# A minibinder against the phenylalanine patch of holo-[acyl-carrier-protein] synthase

A phenylalanine projecting from a helix is the landmark of this site on holo-[acyl-carrier-protein] synthase from Alphaproteobacteria. It shares the surface with other phenylalanines and with arginines from a neighbouring helix and loop.

The target sequence was: MILGIGQDVCDATRIRSTINRFGARFTHRIYTQNERNKCEARRNKVDCYARRFAAKEACSKALGVGFRKGVFFKDIEVVNISTGKPTLKLSGGALLRLQSLCPSGLNPSIELSITDDRRLAFAIVIVSGIEKSFS

The 66-residue minibinder started as: RKSDEKVADILFDNEYEEVAEFLGGGYMYSHFLVWLWKNDPEAREEMIKFFKEKGKDEIIEKLEEL

A model of the two together, with the target as the first chain:
């Protein structure tokens, strides 16, 4: 059953401006070490950061609380699987919120899709409750 | 400290465009603004000048509670 949906649009030029102005103060507060390692290795670092920013925002909306009440940007980590497909790993307050949304008897599941158009990164997140694999 | 979270939530809930404008991202980063206020004296001074110029002294008053 669908428990939440969120989407976000992130303008990479605005992310560039924020990174230029604040540097590591911004990137270390918003992104995990793994995310920074990934983006700093990319030719277009700013697009990598913008995609992750959009994903985190979309997830916070799907959780229904945004970045408040103990949900922080770093609690929502974008992780690439071996095929390169992005997924989400939640921790801290984001994980607690995800668990509280899910009815007993179901397991929480998160799906992420990201696409780009020019300078804009688009993300959609769907939070679902699915049947437990164990009886 | 939990007071940081309370101030960040208030700034977020009031949807101040000036916060997004100051940060340059076009998005509400109220927790980042609070962190800058507490940890970056130069950014703090810039915030005071910026929000006073925008007629948003109430933002400064909230941050000063920290």
């Amino acid at each position: 059953m669908i428990l939440g949906i969120g989407q976000d649009v992130c303008d990479a030029t605005r992310i560039r401006s924020t990174i230029n102005r604040f540097g590591a103060r911004f990137t270390h507060r918003i992104y995990t070490q793994n995310e920074r390692n990934k983006c700093e290795a990319r030719r277009n670092k700013v697009d990598c950061y913008a995609r992750r920013f959009a994903a985190k925002e979309a997830c916070s909306k799907a959780l229904g609380v945004g970045f408040r009440k103990g949900v922080f940007f770093k609690d929502i980590e974008v992780v690439n699987i071996s095929t390169g497909k992005p997924t989400l790993k939640l921790s801290g307050g984001a994980l607690l919120r995800l668990q509280s949304l899910c009815p007993s008897g179901l397991n929480p599941s998160i799906e992420l899709s990201i696409t780009d158009d020019r300078r804009l990164a688009f993300a959609i997140v769907i939070v679902s409750g699915i049947e437990k694999s164990f009886s | 400290r939990k007071s940081d979270e309370k101030v960040a939530d208030i700034l977020f809930d009031n949807e101040y465009e000036e916060v997004a404008e100051f940060l340059g991202g076009g998005y509400m980063y109220s927790h980042f603004l609070v962190w800058l206020w507490k940890n970056d004296p130069e950014a703090r001074e810039e915030m005071i000048k910026f929000f006073k110029e925008k007629g948003k002294d109430e933002i400064i008053e909230k941050l000063e509670e920290l």

All structures and outcomes here were computed, with a prediction rather than an assay deciding each comparison.

In the starting model, the binder's third helix laid Y27 and Y29 against target F53, and F32 and W35 against target R25 and R29. Binder D13, D40 and E46 formed salt bridges with target R68, R25 and R21, respectively. In each round, a script made substitutions in the best design so far, which I call the parent.

## The third helix and its approaches

In round 1, F22W, L23S and E46Y together were a large predicted loss for binding. In the parent, binder F22 had packed against target R21 and hydrogen-bonded to it through the backbone, the L23 backbone had bonded to target T18, and E46 had paired with R21. The variant could not be placed reliably. Removing a charge partner and a hydrophobic side chain may both have hurt, but the effects could not be separated.

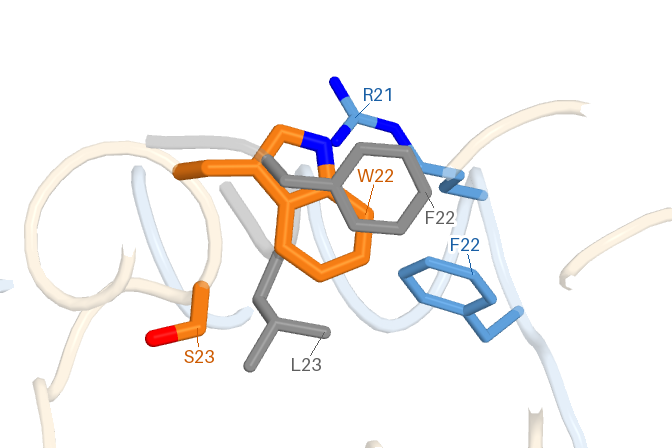
Binder F22W and L23S near target R21 and F22, with old side chains in gray, new ones in orange and target residues in blue. In every panel, a dashed line is a polar contact in that particular model; the text goes by what most predictions agree on, which may be fewer bonds.

Within the binder, round 2's G25P, Y27R, Y29W and H31N greatly increased predicted affinity. The pose shifted. Binder Y29 had touched target F26 and F53; the larger W29 kept both and reached R14, I15 and T18. Position 27 left target V9, C10, D11 and F53 to lie against G66 and F67, near the like-charged R68, with its backbone bonded to E57. Binder P25 rested on target R14 where glycine had bonded to T18, and N31 met target F73 where histidine had engaged F67 and F72.

The backbones of binder A20 and L23 also found target R14, and binder D9 traded its bond to target K69 for a salt bridge with R68. I suspect the broad indole filled the patch better while proline stiffened the loop, though no substitution was isolated. All four were carried forward.

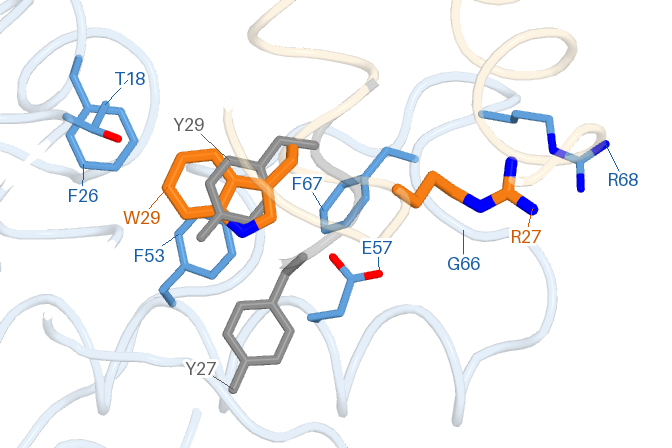
Binder Y27R and Y29W among target T18, F26, F53, E57, F67 and R68, with the old binder laid onto the new pose.

When it came to R1K, E5D, P25Q and N31H in round 3, modelled binding got much worse. Binder position 1 lost its contact with target F72, and position 5 remained marginal. Q25 added hydrogen bonds to target R14 and T18, and H31 returned from target F73 to F72. However, the pose moved again, giving up the binder's D9 salt bridge and the A20 and L23 bonds to target R14. The new hydrogen bonds apparently did not repay that rearrangement.

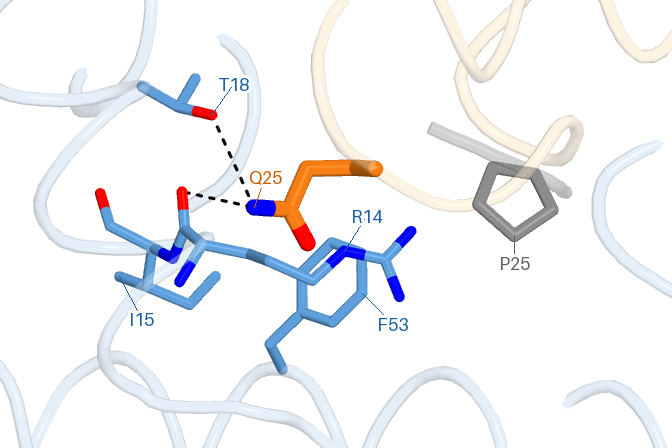
Binder P25Q beside target R14, I15, T18 and F53, with the old binder superposed on the new pose.

## The supporting helices

In round 4, E17P, K52R and K62V were a computed gain for binding. These positions, in the binder's second, fourth and fifth helices, made no persistent contact with the target before or after, so the contacts did not explain the result. All three entered the parent.

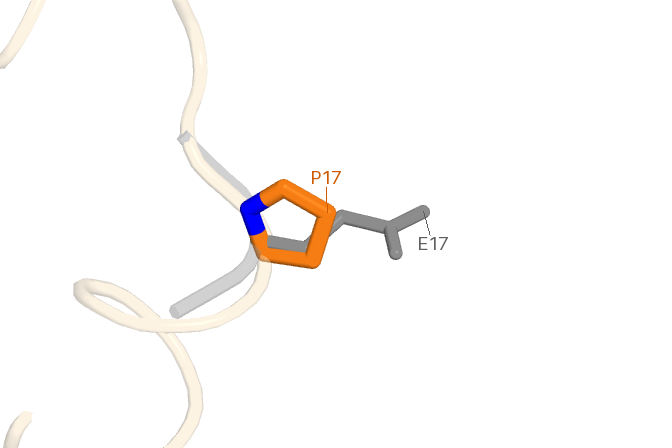
Binder E17P, with no target residue near enough to draw.

## Opposite target E57

Round 5's R27P, W35A and E46D sharply decreased the binder's predicted affinity. Proline at 27 touched target E57 but lost the backbone hydrogen bond, as might be expected of a residue with no amide hydrogen. Alanine at 35 retained target R29 but no longer reached R25, while D46 preserved the salt bridge to target R21. The missing bond and the missing ring were both plausible causes.

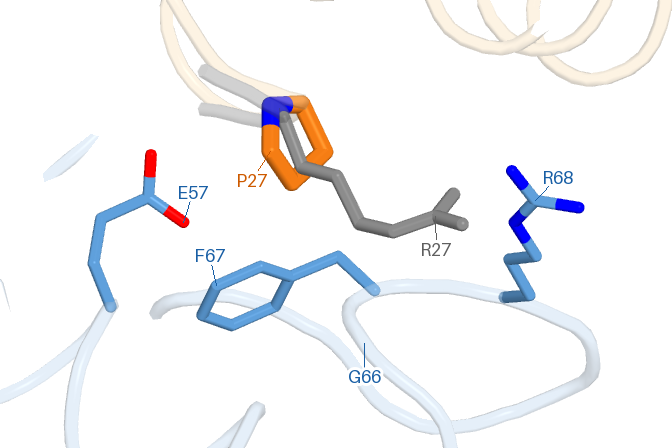
Binder R27P with target E57, G66, F67 and R68.

With R27I alone, in round 6, modelled binding got far worse. Arginine had bonded through its backbone to target E57, whereas the isoleucine variant had no dependable placement. Removing a positive charge near target R68 might have looked helpful, but I infer that this position at the start of the helix suited a long, flexible, polar side chain.

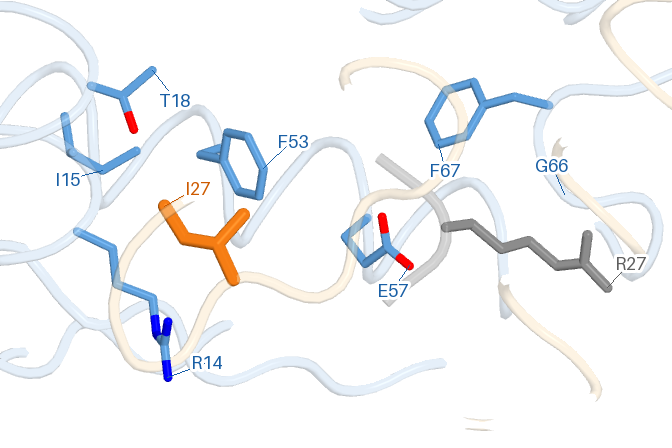
Binder R27I, laid onto the parent's pose, near target R14, F53, E57, G66 and F67.

## The aromatic patch around target F26

F32L, in round 7, was a predicted loss for binding. From the third helix, the binder's phenylalanine had spanned target T18, F22, R25, F26 and R29; leucine reached only F26. A flat ring can lie against both aromatic neighbours and arginine stems, and the smaller side chain probably left that surface poorly covered.

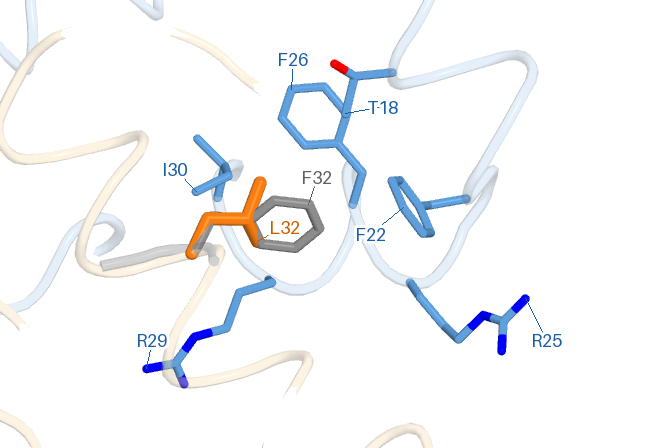
Binder F32L among target T18, F22, R25, F26, R29 and I30.

At the same position, round 8's F32I decreased computed affinity. Isoleucine kept target F26 and exchanged the ring's other partners for I30, F53 and F73, while binder A43 picked up target F22. These were respectable hydrophobic contacts, which suggested that the ring's shape and reach mattered beyond its greasiness.

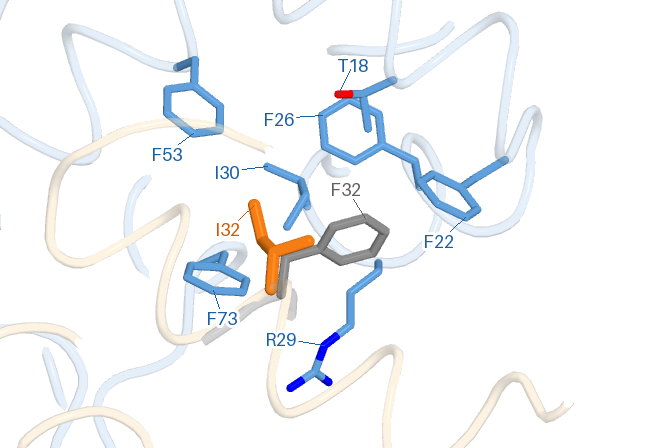
Binder F32I with target T18, F22, F26, R29, I30, F53 and F73.

As for F22Y, M28L and F32L in round 9, predicted binding got worse. Binder Y22 added packing and a hydrogen bond to target R21. Binder M28 had nestled among target F53, K56, E57, F67 and F73, and leucine kept all but F67. L32 again touched only target F26, which binder W29 now lost, and the binder's D9 salt bridge disappeared. Since F32L had already hurt alone, the other two could not be judged.

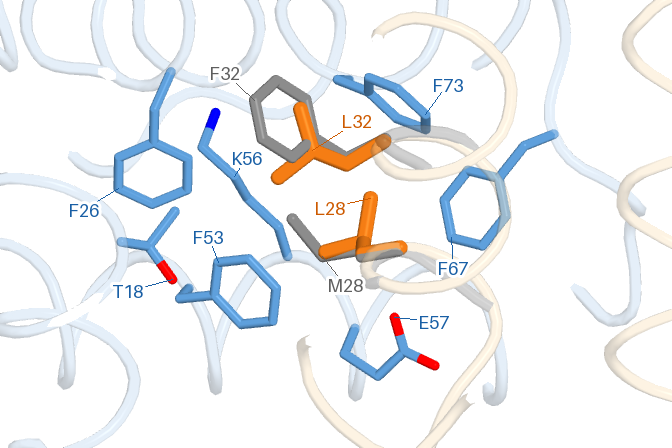
Binder M28L and F32L amid target T18, F26, F53, K56, E57, F67 and F73.

## The target's R68 loop and the binder's central helix

In round 10, D9Q, P25E, R27Y and D40W amounted to a heavy loss for modelled binding. The binder's salt bridge from position 9 to target R68 became a hydrogen bond, and that from position 40 to target R25 became simple packing. E25 let go of target R14. Y27 leaned on target F67, and neither it nor binder M28 retained a backbone bond to E57. Too many polar anchors changed to single one out.

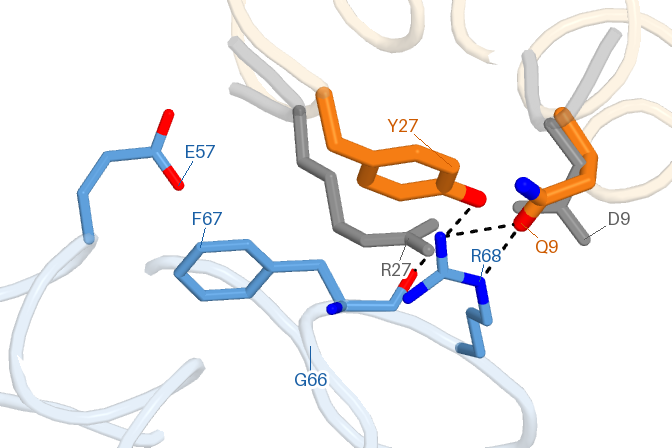
Binder R27Y and D9Q beside target E57, G66, F67 and R68.

Within the binder's third helix, round 11's S30T increased predicted affinity. Neither serine nor threonine held a steady target contact. Nearby, though, binder R27 now packed against target R68 and N31 bonded to the backbone of target F67, while F32 slipped off target F22. The extra methyl group may have adjusted how the helix sat against the loop. T30 was kept.

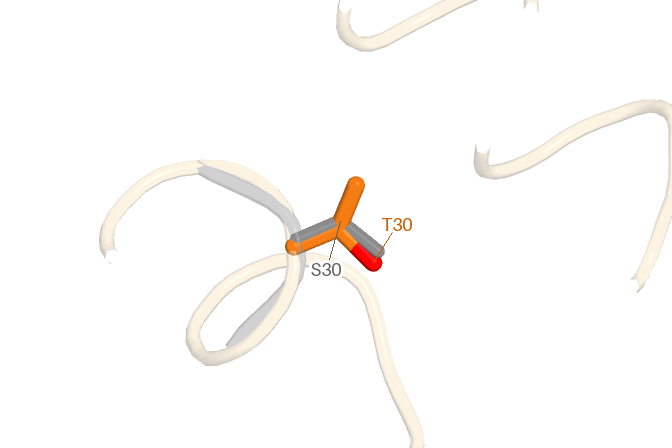
Binder S30T, with no target residue within drawing distance.

When it came to E5L, G26P, M28A and W35E in round 12, computed binding got much worse. Binder E5 had engaged target R68 and K69, M28 the hollow by F53, and W35 the side chains of R25 and R29; G26 had no lasting contact. No trustworthy complex emerged. Stripping away two large hydrophobic side chains was a likely cause, although proline may also have strained the loop.

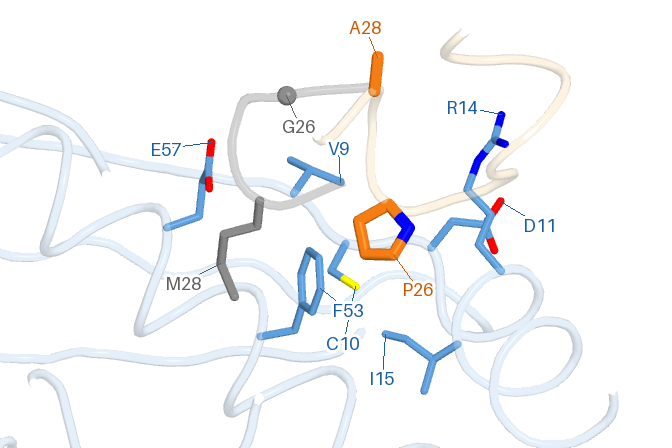
Binder M28A and G26P, laid onto the parent's pose, near target V9, C10, D11, R14, I15, F53 and E57.

Round 13 tried F32L on the parent carrying T30, and it was about binding-neutral in the prediction. Phenylalanine had touched target T18, R25, F26, R29 and I30, and leucine retained F26 and R29. Perhaps it cost less than in round 7 because the ring had already left target F22 and leucine now reached R29. The parent kept F32.

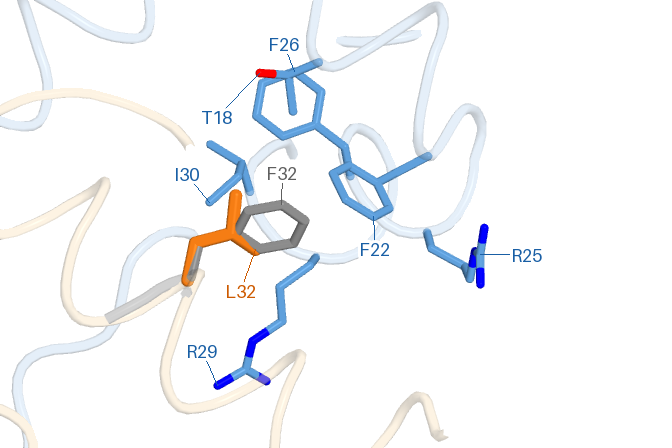
Binder F32L against target T18, F22, R25, F26, R29 and I30.

Round 14's D9E, F22D, N31T and E46N greatly decreased the binder's expected affinity. In the parent, D9 had paired with target R68, N31 had engaged target F67 and F73, and binder F22 and E46 had both held target R21. The variant's position was too uncertain to read contacts from. Both flanks of the interface had been altered, and aspartate in place of a helical phenylalanine might also have unsettled the binder's fold.

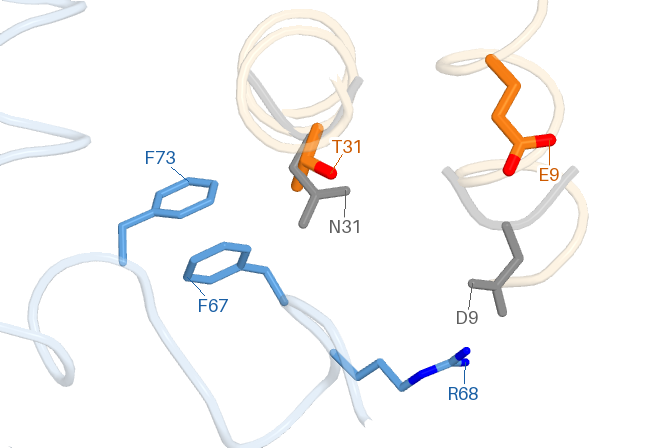
Binder N31T and D9E with target F67, R68 and F73.

With A20E, R27Y and W29Y in round 15, predicted binding got far worse. In a shifted pose, binder Y29 met target I30, F67 and F73, away from the tryptophan's seat among R14, I15, T18, F26 and F53. Y27 exchanged target E57 and R68 for F53, and binder D9 lost its salt bridge. Position 20, which had only grazed target R14, made no stable contact. Restoring both tyrosines supported the idea that R27 and W29 helped set the pose, though A20E clouded the comparison.

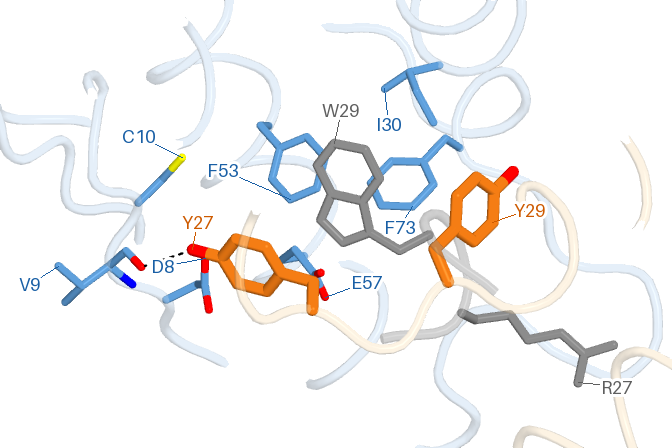
Binder W29Y and R27Y near target V9, I30, F53, E57 and F73, with the old binder laid onto the new pose.

## The arginine rim

In round 16, D9E, L23F, F32L and M47I were a loss for computed binding. Binder E9 kept the salt bridge to target R68, and F23 kept the backbone bond to R14 while adding contacts with target T18 and F22. L32 held only target F26 and R29, position 47 stayed off the interface, and binder R27 stopped packing against R68. Because F32L had been neutral on this parent, the other substitutions or their combination were probably responsible.

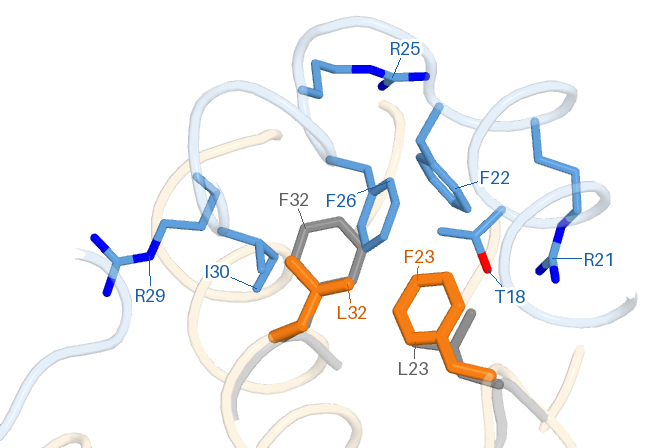
Binder F32L and L23F alongside target T18, R21, F22, R25, F26 and R29.

In the loop before the binder's third helix, round 17's L23Q decreased modelled affinity. Its backbone bond to target R14 survived, but binder F22 lost its bond to target R21, and F32 traded target R25 for target F22. New contacts from binder R27 to target F67 and from N39 to target R25 evidently did not compensate. Leucine may have been the size and polarity needed to brace this loop.

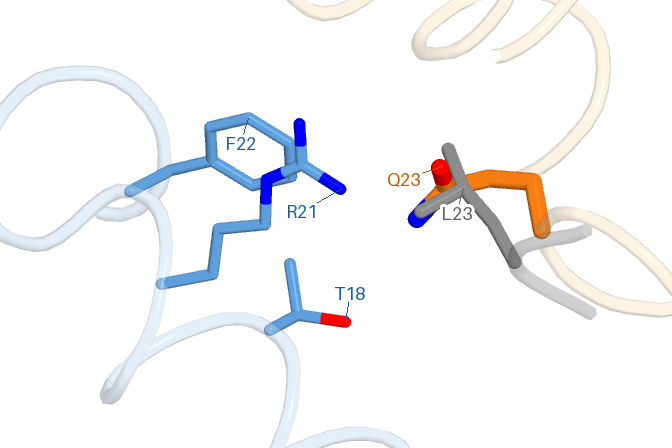
Binder L23Q near target T18, R21 and F22.

As for E46Q in round 18, predicted binding stayed about where it was. The salt bridge from the binder's fourth helix to target R21 became a hydrogen bond, suggesting that a neutral polar partner of the same length was enough. The parent retained E46.

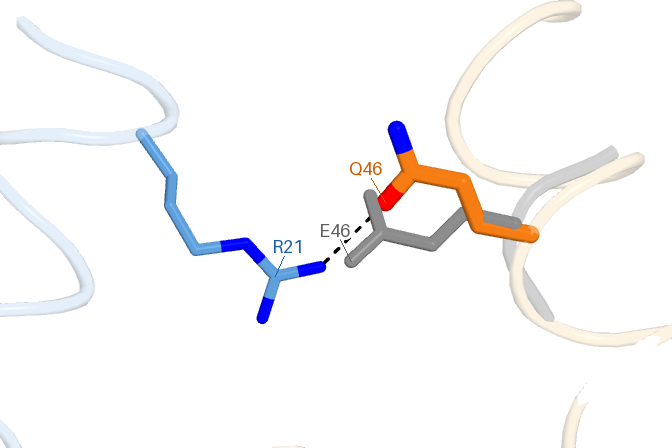
Binder E46Q facing target R21.

In round 19, E5R, D9K, F32W and E46R were a large predicted loss for binding. Binder E5 and D9 had faced target R68, E46 had paired with R21, and F32 had covered the patch around F26. The model found no convincing arrangement for the variant. Repulsion between the new basic residues and the target's arginines seemed likely, and the tryptophan's own effect remained unknown.

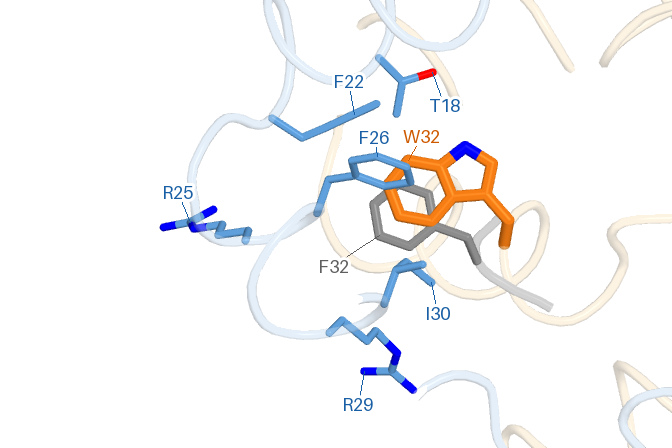
Binder F32W among target T18, F22, R25, F26, R29 and I30.

## The whole interface

The best design came from round 11 and carried E17P, G25P, Y27R, Y29W, S30T, H31N, K52R and K62V. It was predicted to bind far better than the start, through a confidently modelled interface.

Its sequence was: RKSDEKVADILFDNEYPEVAEFLGPGRMWTNFLVWLWKNDPEAREEMIKFFREKGKDEIIEVLEEL

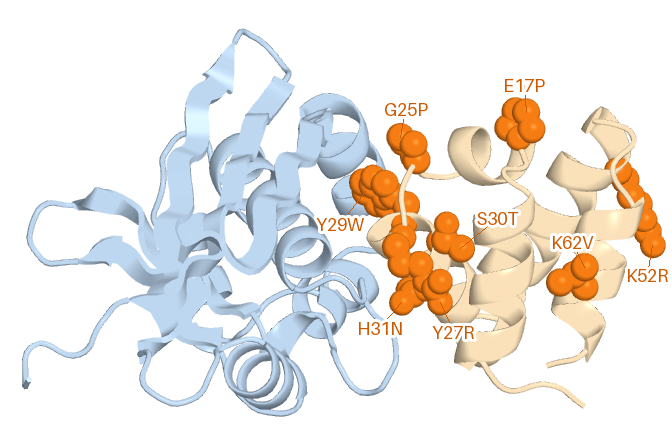
The final complex, with the target in pale blue, the binder in pale orange and side chains that differ from the start as orange spheres.

The predictions favored a binder whose third helix covered the target's phenylalanines with large hydrophobic side chains: M28 beside target F53, F67 and F73, W29 between the target's R14 helix and F53, and L36 on target F22. Binder F32 and W35 extended that cover over target R25 and R29. Phenylalanine was the safest choice at 32, with leucine tolerated only in the later parent. Along the same helix, the models preferred arginine at 27, threonine at 30 and, less certainly, asparagine at 31, with the backbones of 27 and 28 bonded to target E57. In the preceding loop, binder L23 and P25 held target R14.

Around the rim, the predictions favored acidic or polar partners for the target's arginines: binder E5 and D9 for R68, D40 for R25, and glutamate or glutamine at 46 for R21. The clearest things to avoid were isoleucine at 27 or 32 and glutamine at 23, each tested alone. On the weaker evidence of combined substitutions, the predictions also disfavored shrinking binder M28, W29 or W35, and reversing the charges of the acids that faced the rim.